# Refitting a Minibinder to a Lipocalin-like Protein

The surface we looked at had two parts: an open face of beta strands, mixing aromatic, polar and acidic side chains, and a largely hydrophobic helical stretch near the amino terminus. It belonged to our target, a lipocalin-like domain-containing protein from Allomuricauda, and a three-helix binder of 75 residues lay across it. Every structure and outcome here was computed rather than measured.

The target: MKQFVKCAMFLLALVALSCSKGDDNTDDIDLYTGQWMGNVTGDDGGTLSFFIYENGSVTGDFFTNGTQTPISTSGNVNTTGSLSITFSTNEIKGSLSGKLTETSGNGTWTITSNQTEGTWTATKK

The starting binder: SEEEVERVAKETVEEIRKILDEAIREGESKEYLRQLLFLILADVRSYFLSQGTEEARKAFELVRAGIYEMFKEIN

Predicted starting complex, target first:
């Protein structure tokens, strides 16, 4: 509440206008567009965050207790909500896949470089 | 313009660093600092990318790089 609230207010004041979401867009991909936040469980725990563009492109970050630093991710979602994300750094390689609805999503993840795996869930913000 | 993109990104990174430095000064754990940076990263991503412009995307990428450097500094 204390520092996080101050931080959010500062960023908003600095970088200008927040945008209220519009409800007039009805394209199939528009059901999924925007910011998503979630959690990972399984062989490791952590958080994930991703943004979906109107063209179905996905960009985000994957953070686990084992990585200590977020890993940049990229991927796609199709019109039926099938999500596919990959990540590859010098040290960490893996993927994340699953299914989105209009408000939530779930699926699996794997990190092949250390042979760990698990599941994820997310909600649209 | 490219100059405005760089200015906005620089100012954003500087504000984030101030927030991080204050938390460090208050004695917060490294785990707390990582969570704080990740939440800030998500908020910044949402803010810039929701604008839908190439300029905002470029600004976000510069800010992301700065936040990633802050993660490395914590570790």

Each round made one or more replacements in the binder, always starting from the running best.

## 1. Ser46→Ala

We began in the binder's second helix, where Ser46 rested against the target's Gln35. Judged against the starting design, the Ser46→Ala variant's predicted hold was neither firmer nor looser. The binder shifted, but alanine still met Gln35, so the hydroxyl seemed dispensable. We kept the starting design.

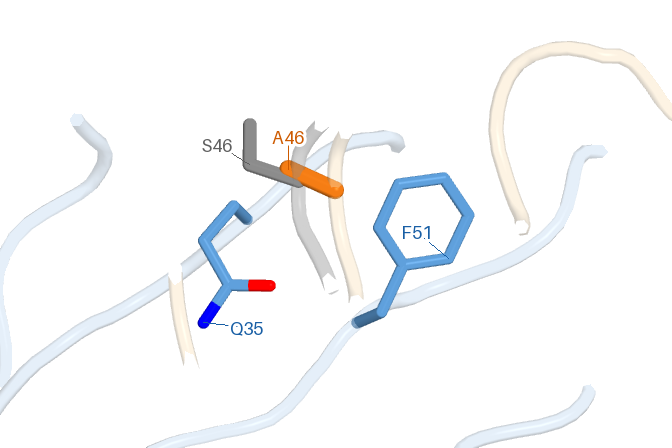
Ser46→Ala beside target Gln35 and Phe51, with the old side chain gray, the new one orange and target residues blue. Dashes in these pictures mark polar contacts in a single prediction; some don't hold up in repeat predictions, and the text doesn't count them.

## 2. Ser46→Asp

Next, the same serine beside the target's Gln35 became aspartate. This variant was predicted to perform better and became the running best. The pose shifted and aspartate kept the Gln35 contact. Its charge may have suited the neighborhood, though no new bond explained the gain.

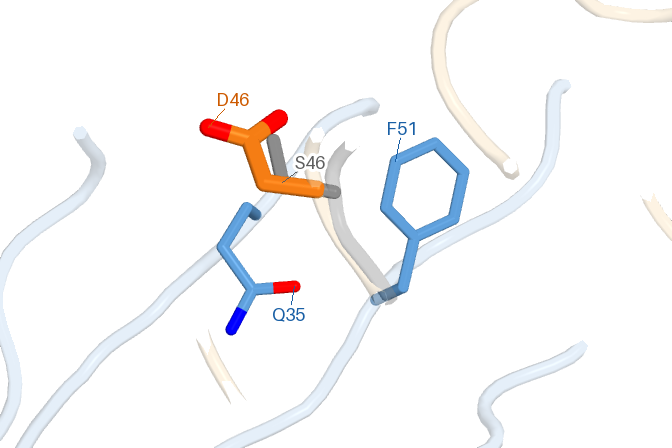
Ser46→Asp beside target Gln35 and Phe51.

## 3. Leu49→Gly

One turn along, Leu49 leaned on the target's Phe51. Modeling suggested that, upon Leu49→Gly, the binder gained a great deal of affinity, and we carried this forward. Glycine only grazed target Phe51 and Tyr53, while the binder resettled and its Arg45 engaged target Thr59. Perhaps leucine's bulk had obstructed a better seating.

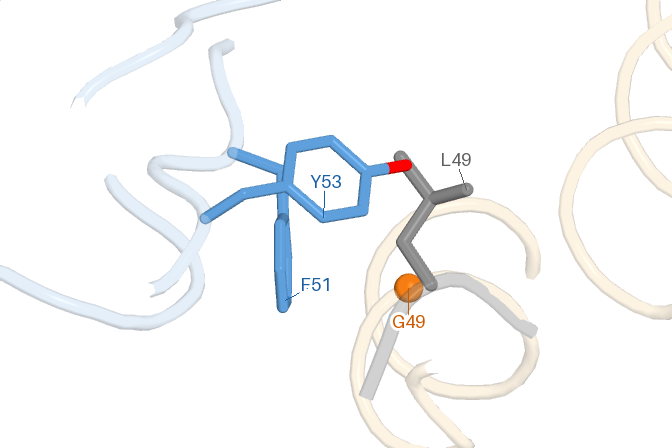
Leu49→Gly near target Phe51 and Tyr53, with the old binder overlaid on the new pose.

## 4. Asp46→Thr

By now Asp46 both touched the target's Gln35 and formed a salt bridge with its Lys125. With threonine there, the predicted hold was far looser. Threonine hydrogen-bonded to Gln35 but lost the salt bridge. The missing charge probably mattered, as may threonine's branched shape, which helices tolerate poorly. Aspartate stayed.

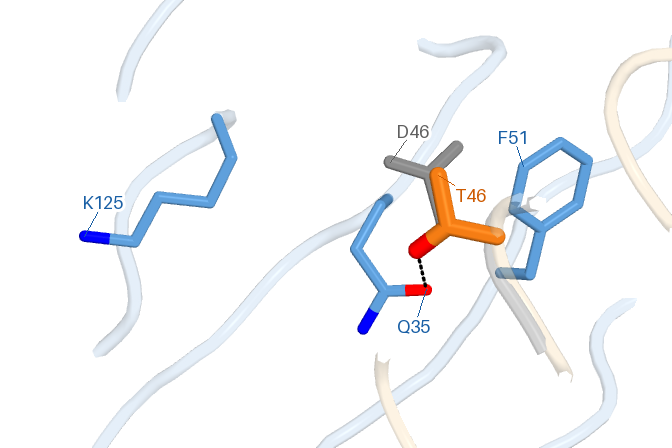
Asp46→Thr beside target Gln35, Phe51 and Lys125.

## 5. Glu55→Arg

Glu55, in the third helix, had no steady partner on the target. The Glu55→Arg variant was predicted to perform on par with the running best, which we kept. Arginine merely brushed target Leu17, a hydrophobic residue with little to offer a charge.

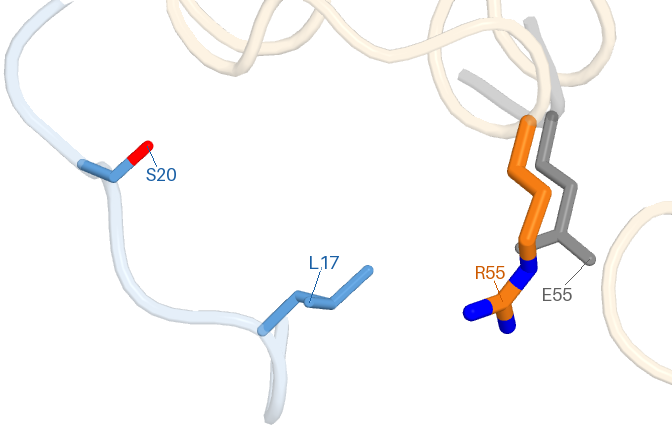
Glu55→Arg near target Leu17 and Ser20.

## 6. Phe71→Leu

Further along that helix, Phe71 nestled against the target's Phe63, Thr69 and Pro70. Modeling suggested that, upon Phe71→Leu, the binder lost much of its affinity, so phenylalanine stayed. Leucine reached only Pro70. Apparently hydrophobicity alone was insufficient, and this patch needed the breadth of a ring.

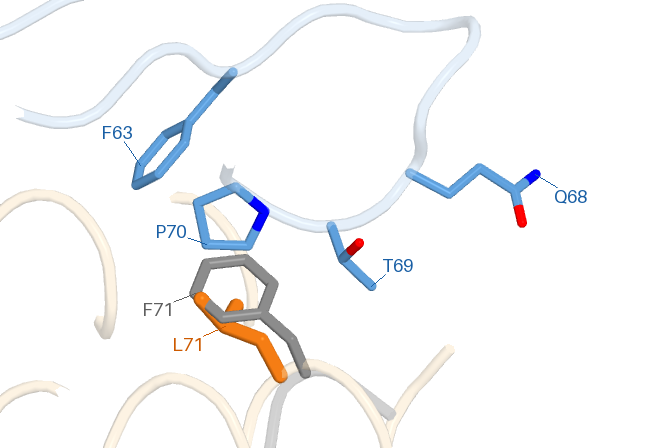
Phe71→Leu beside target Phe63, Thr69 and Pro70.

## 7. Ala42→Leu

Ala42, in the middle of the second helix, sat against the target's Met37. With leucine there, the modeled hold was far looser, and we kept alanine. Leucine still touched Met37, but the binder moved and its Phe38 lost target Leu48 and Ser49. The larger side chain likely wedged the helix out of place.

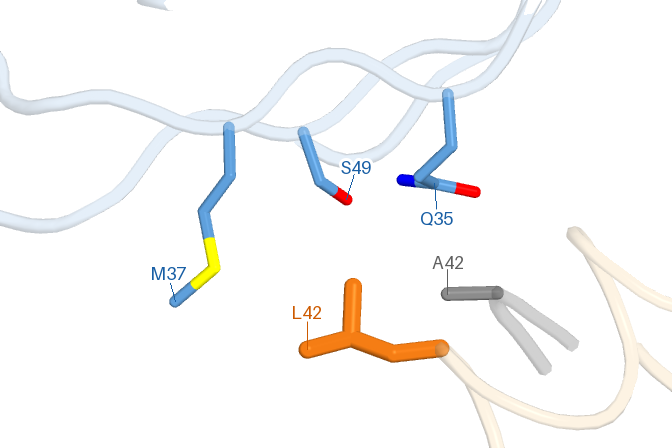
Ala42→Leu beside target Gln35, Met37 and Ser49.

## 8. Glu11→Phe, Glu15→Asp and Phe71→Gln

Here two first-helix glutamates without steady target contacts changed along with Phe71, the partner of target Phe63, Thr69 and Pro70. The variant was predicted to perform far worse and was dropped. Positions 11 and 15 remained unengaged, and glutamine touched only Pro70. That echoed round 6, though the three effects could not be separated.

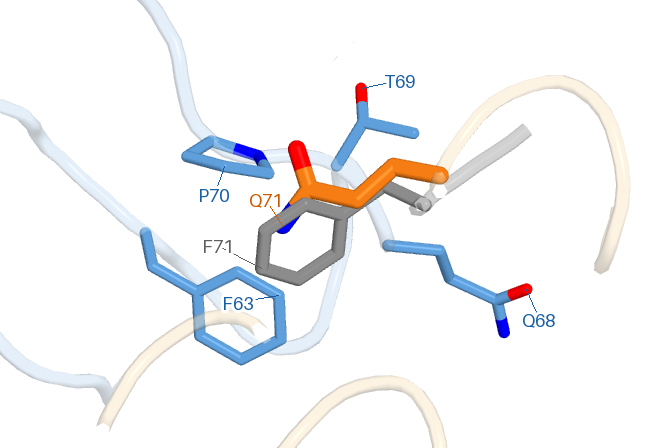
Phe71→Gln beside target Phe63, Thr69 and Pro70.

## 9. Arg45→Met

Arg45 looked busy: it lay against target Phe50 and Phe51, hydrogen-bonded to Thr59 and the Gly60 backbone, and paired with Asp61. Modeling suggested that, upon Arg45→Met, the binder gained affinity, giving us a new running best. Methionine gave up the polar bonds but stayed against Phe50, Phe51 and Gly60. In the shifted pose, binder Arg64 bonded to Thr59. A flexible, uncharged chain plausibly suited this aromatic patch without the cost of stripping water from a charge.

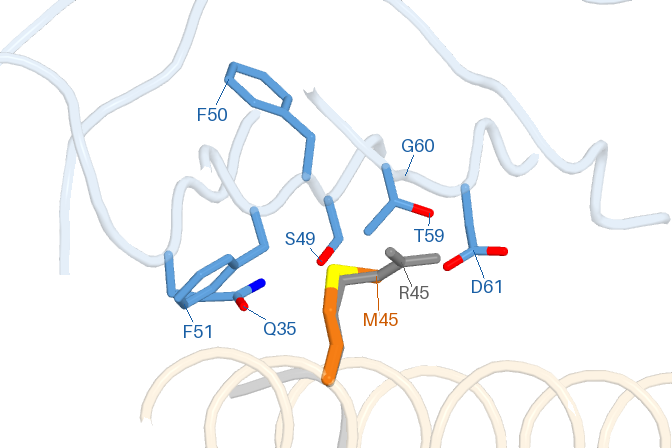
Arg45→Met among target Phe50, Phe51, Thr59, Gly60 and Asp61, with the old binder overlaid on the new pose.

## 10. Ile16→Val

Ile16, in the first helix, made no lasting contact with the target. After Ile16→Val, the predicted hold was neither firmer nor looser, so we kept isoleucine. Valine made no contact either, and this small trim presumably mattered little to the interface.

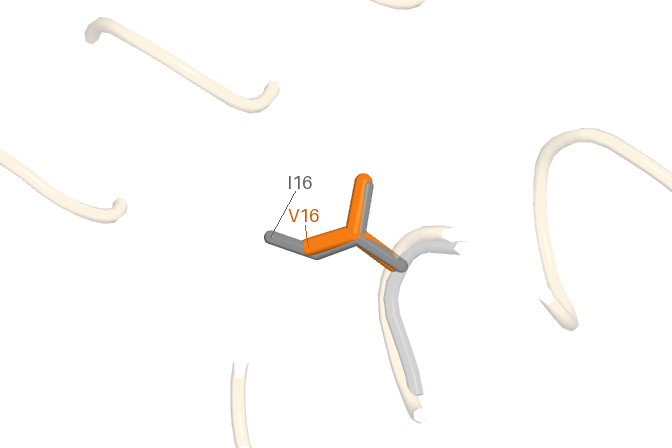
Ile16→Val, with the old binder overlaid on the new pose and no target residue close enough to draw.

## 11. Val44→Ala

Val44 belonged to the second helix but had no steady target partner. The Val44→Ala variant was predicted to perform on par with the running best and was not adopted. Alanine also stayed clear of the target, suggesting that binding depended little on this side chain.

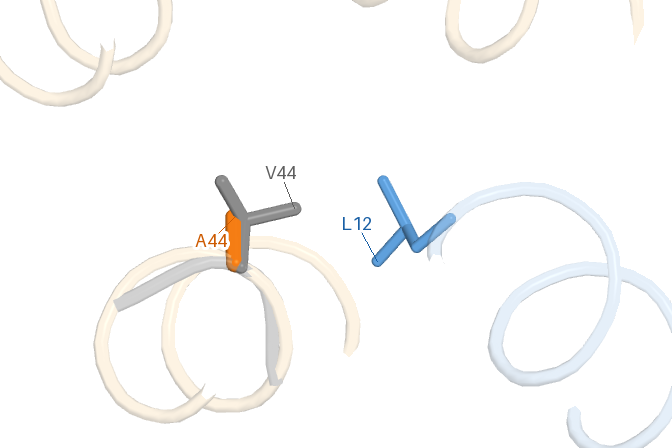
Val44→Ala near target Leu12, with the old binder overlaid on the new pose.

## 12. Arg64→Pro

Arg64, in the third helix, hydrogen-bonded to target Thr59 and Ser72 and formed a salt bridge with Asp61. Modeling suggested that, upon Arg64→Pro, the binder lost much of its affinity, so arginine stayed. Proline made none of those contacts, and binder Tyr68 lost its grip on target Pro70 and Ser72. Both the missing bonds and proline's disruption of helices were plausible causes.

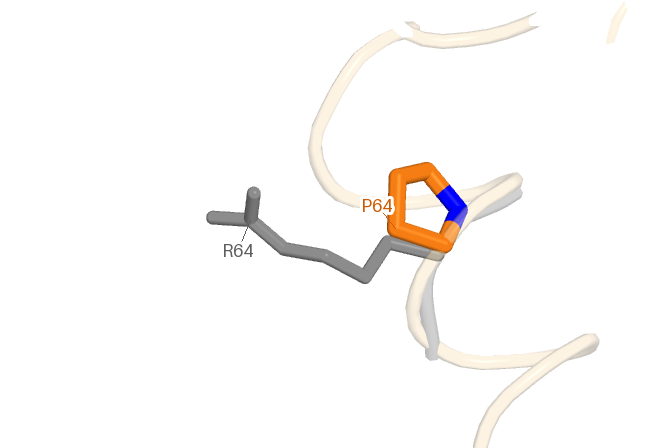
Arg64→Pro, with the old binder overlaid on the new pose and no target residue close enough to draw.

## 13. Glu15→Ile, Met45→Arg and Asp46→Tyr

Glu15 had no steady partner, Met45 covered target Phe50, Phe51 and Gly60, and Asp46 met target Gln35. With all three replaced, the predicted hold was far looser, and we discarded the variant. Isoleucine found target Leu11, and tyrosine met Gln35 and Phe51. Arg45 reclaimed Thr59 and Asp61 while binder Arg64 lost both, hinting at competition between the arginines, though no single replacement could be blamed.

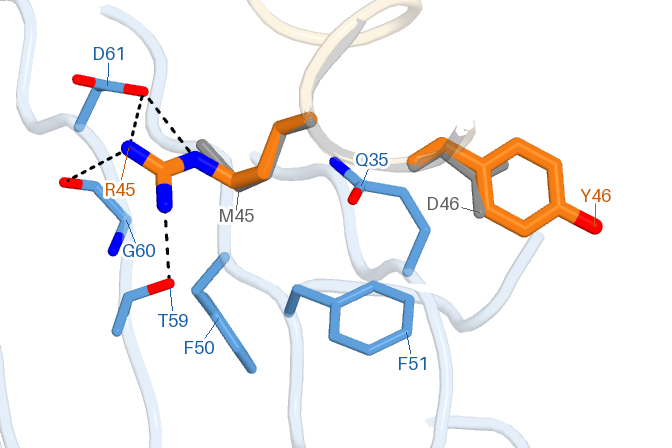
Met45→Arg and Asp46→Tyr among target Gln35, Phe51, Thr59 and Asp61, with the old binder overlaid on the new pose.

## 14. Phe38→Tyr, Asp46→Glu and Tyr47→Asn

In the second helix, Phe38 spanned target Thr47, Leu48, Ser49, Asp61 and Phe63, Asp46 met Gln35, and Tyr47 lacked a steady partner. The combined variant was predicted to perform on par with the running best, which stood. Tyrosine at 38 lost Leu48 and Asp61, glutamate paired with target Lys125, and asparagine touched target Leu12. Gains and losses may have canceled.

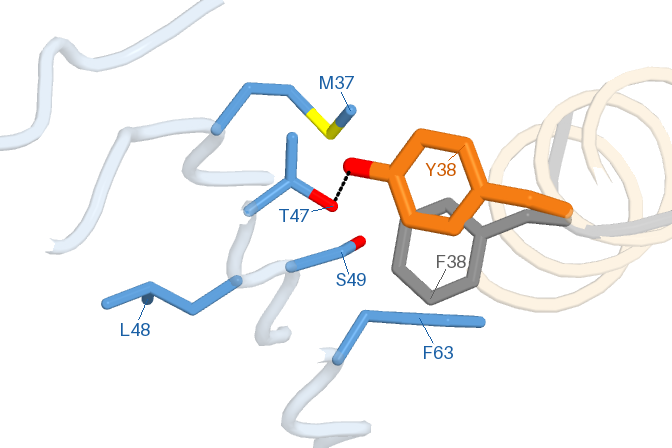
Phe38→Tyr beside target Thr47, Leu48, Ser49 and Phe63, with the old binder overlaid on the new pose.

## 15. Glu4→Leu, Val44→Ala and Ile74→Val

These three residues, one from each helix, all lacked steady target contacts. Modeling suggested that, upon their replacement, the binder gained affinity, and all three changes went forward. The pose shifted, and both Leu4 and binder Phe48 met the target's Leu17, while Ala44 and Val74 remained unengaged. That hydrophobic cluster was a plausible explanation, especially as Val44→Ala alone had changed little, but Leu4 was never tested by itself.

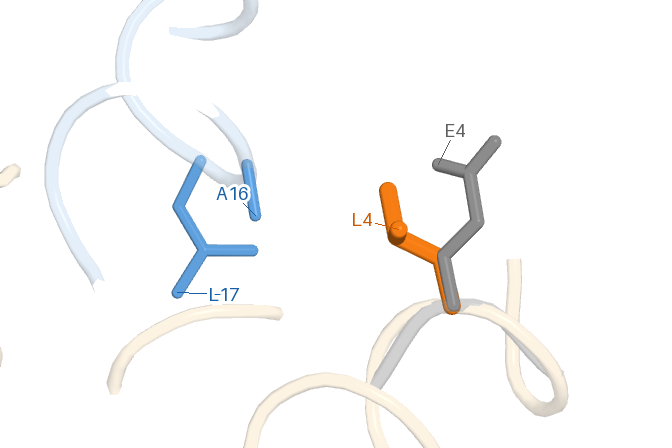
Glu4→Leu near target Ala16 and Leu17, with the old binder overlaid on the new pose.

## 16. Leu36→Val, Met45→Phe and Tyr68→Phe

Leu36 skimmed target Val5, and Met45 lay against Gln35, Phe50, Phe51 and Gly60. Tyr68 covered target Pro70 and Ile71 and hydrogen-bonded to Asp61 and the Ser72 backbone. With all three replaced, the predicted hold was far looser, and we moved on without them. The complex could not be modeled reliably, leaving no contacts to interpret. A rigid ring at 45 and the missing hydroxyl at 68 were only suspects.

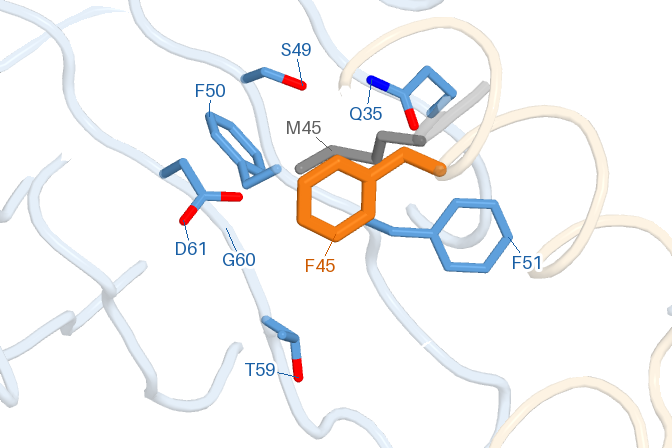
Met45→Phe near target Gln35, Phe50, Phe51 and Gly60.

## 17. Leu41→Arg

Leu41, in the second helix, rested against the target's Asp61. The Leu41→Arg variant was predicted to perform far worse, so leucine stayed. Arginine did form a salt bridge with Asp61 and a hydrogen bond to target Ser72. But the binder shifted, its Arg34 losing a bond to target Gln68 and its Arg64 one to Gly60. A second arginine probably crowded an acid that already had partners.

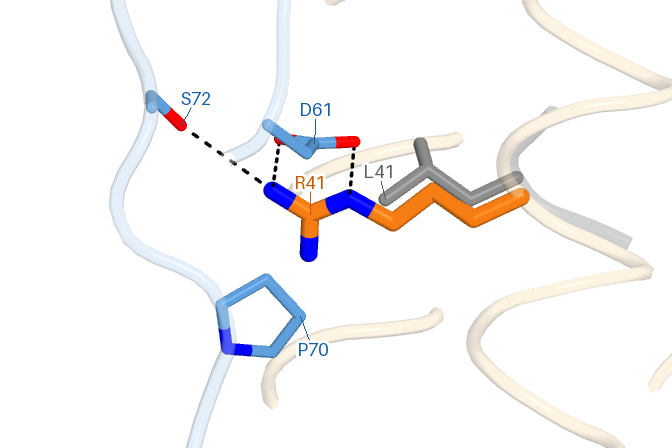
Leu41→Arg beside target Asp61, Pro70 and Ser72.

## 18. Phe38→Met

Phe38 now lay across the target's Thr47, Ser49, Asp61 and Phe63. Modeling suggested that, upon Phe38→Met, the binder retained its affinity, and the running best stood. Methionine touched only Phe63. Perhaps that hydrophobic contact mattered more than the ring's polar neighbors.

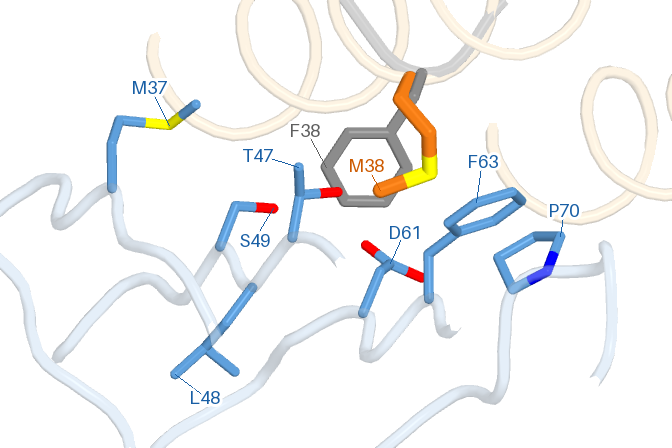
Phe38→Met beside target Thr47, Ser49, Asp61 and Phe63.

## 19. Glu11→Gln, Arg34→Lys and Arg64→Lys

Glu11 had no steady partner, Arg34 engaged target Phe63 and Gln68, and Arg64 bonded to target Thr59, Gly60 and Asp61. With all three replaced, the predicted hold was neither firmer nor looser, so we kept the running best. Gln11 stayed unengaged, and Lys34 kept only Phe63. Lys64 traded Thr59 for Ser72 but preserved the Gly60 bond and Asp61 salt bridge, suggesting that either basic residue could serve.

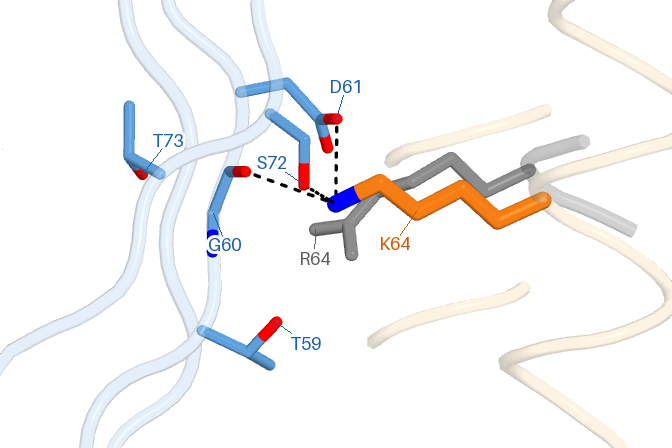
Arg64→Lys beside target Thr59, Gly60, Asp61 and Ser72.

## What this target wants

The overall best came from round 15 and carried Glu4→Leu, Val44→Ala, Arg45→Met, Ser46→Asp, Leu49→Gly and Ile74→Val. It was predicted to bind far better than the starting design, with a confidently modeled interface.

Its sequence: SEELVERVAKETVEEIRKILDEAIREGESKEYLRQLLFLILADAMDYFGSQGTEEARKAFELVRAGIYEMFKEVN

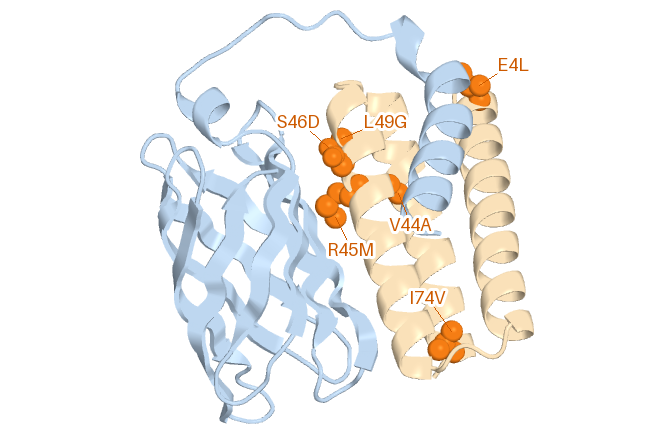
The final complex, with the target pale blue, the binder pale orange and side chains that differ from the start as orange spheres.

Along the binder's second helix, the predictions favored a close fit to the strands: small residues at 42 and 49, methionine at 45 against target Phe50 and Phe51, and an acid at 46 near target Gln35 and Lys125. Position 38 accepted phenylalanine or methionine against target Phe63.

On the third helix, they favored phenylalanine at 71 against target Phe63 and Pro70, and a basic residue at 64 paired with target Asp61. Tyr68 also bonded to that acid, though its contribution was never isolated. Hydrophobic residues near target Leu17, including binder Leu4, looked useful on less direct evidence.

The predictions argued against bulk at 42, threonine at 46, proline at 64, losing the ring at 71, and arginine at 41 or 45. Around target Asp61, a well-seated helix appeared to be worth more than another salt bridge.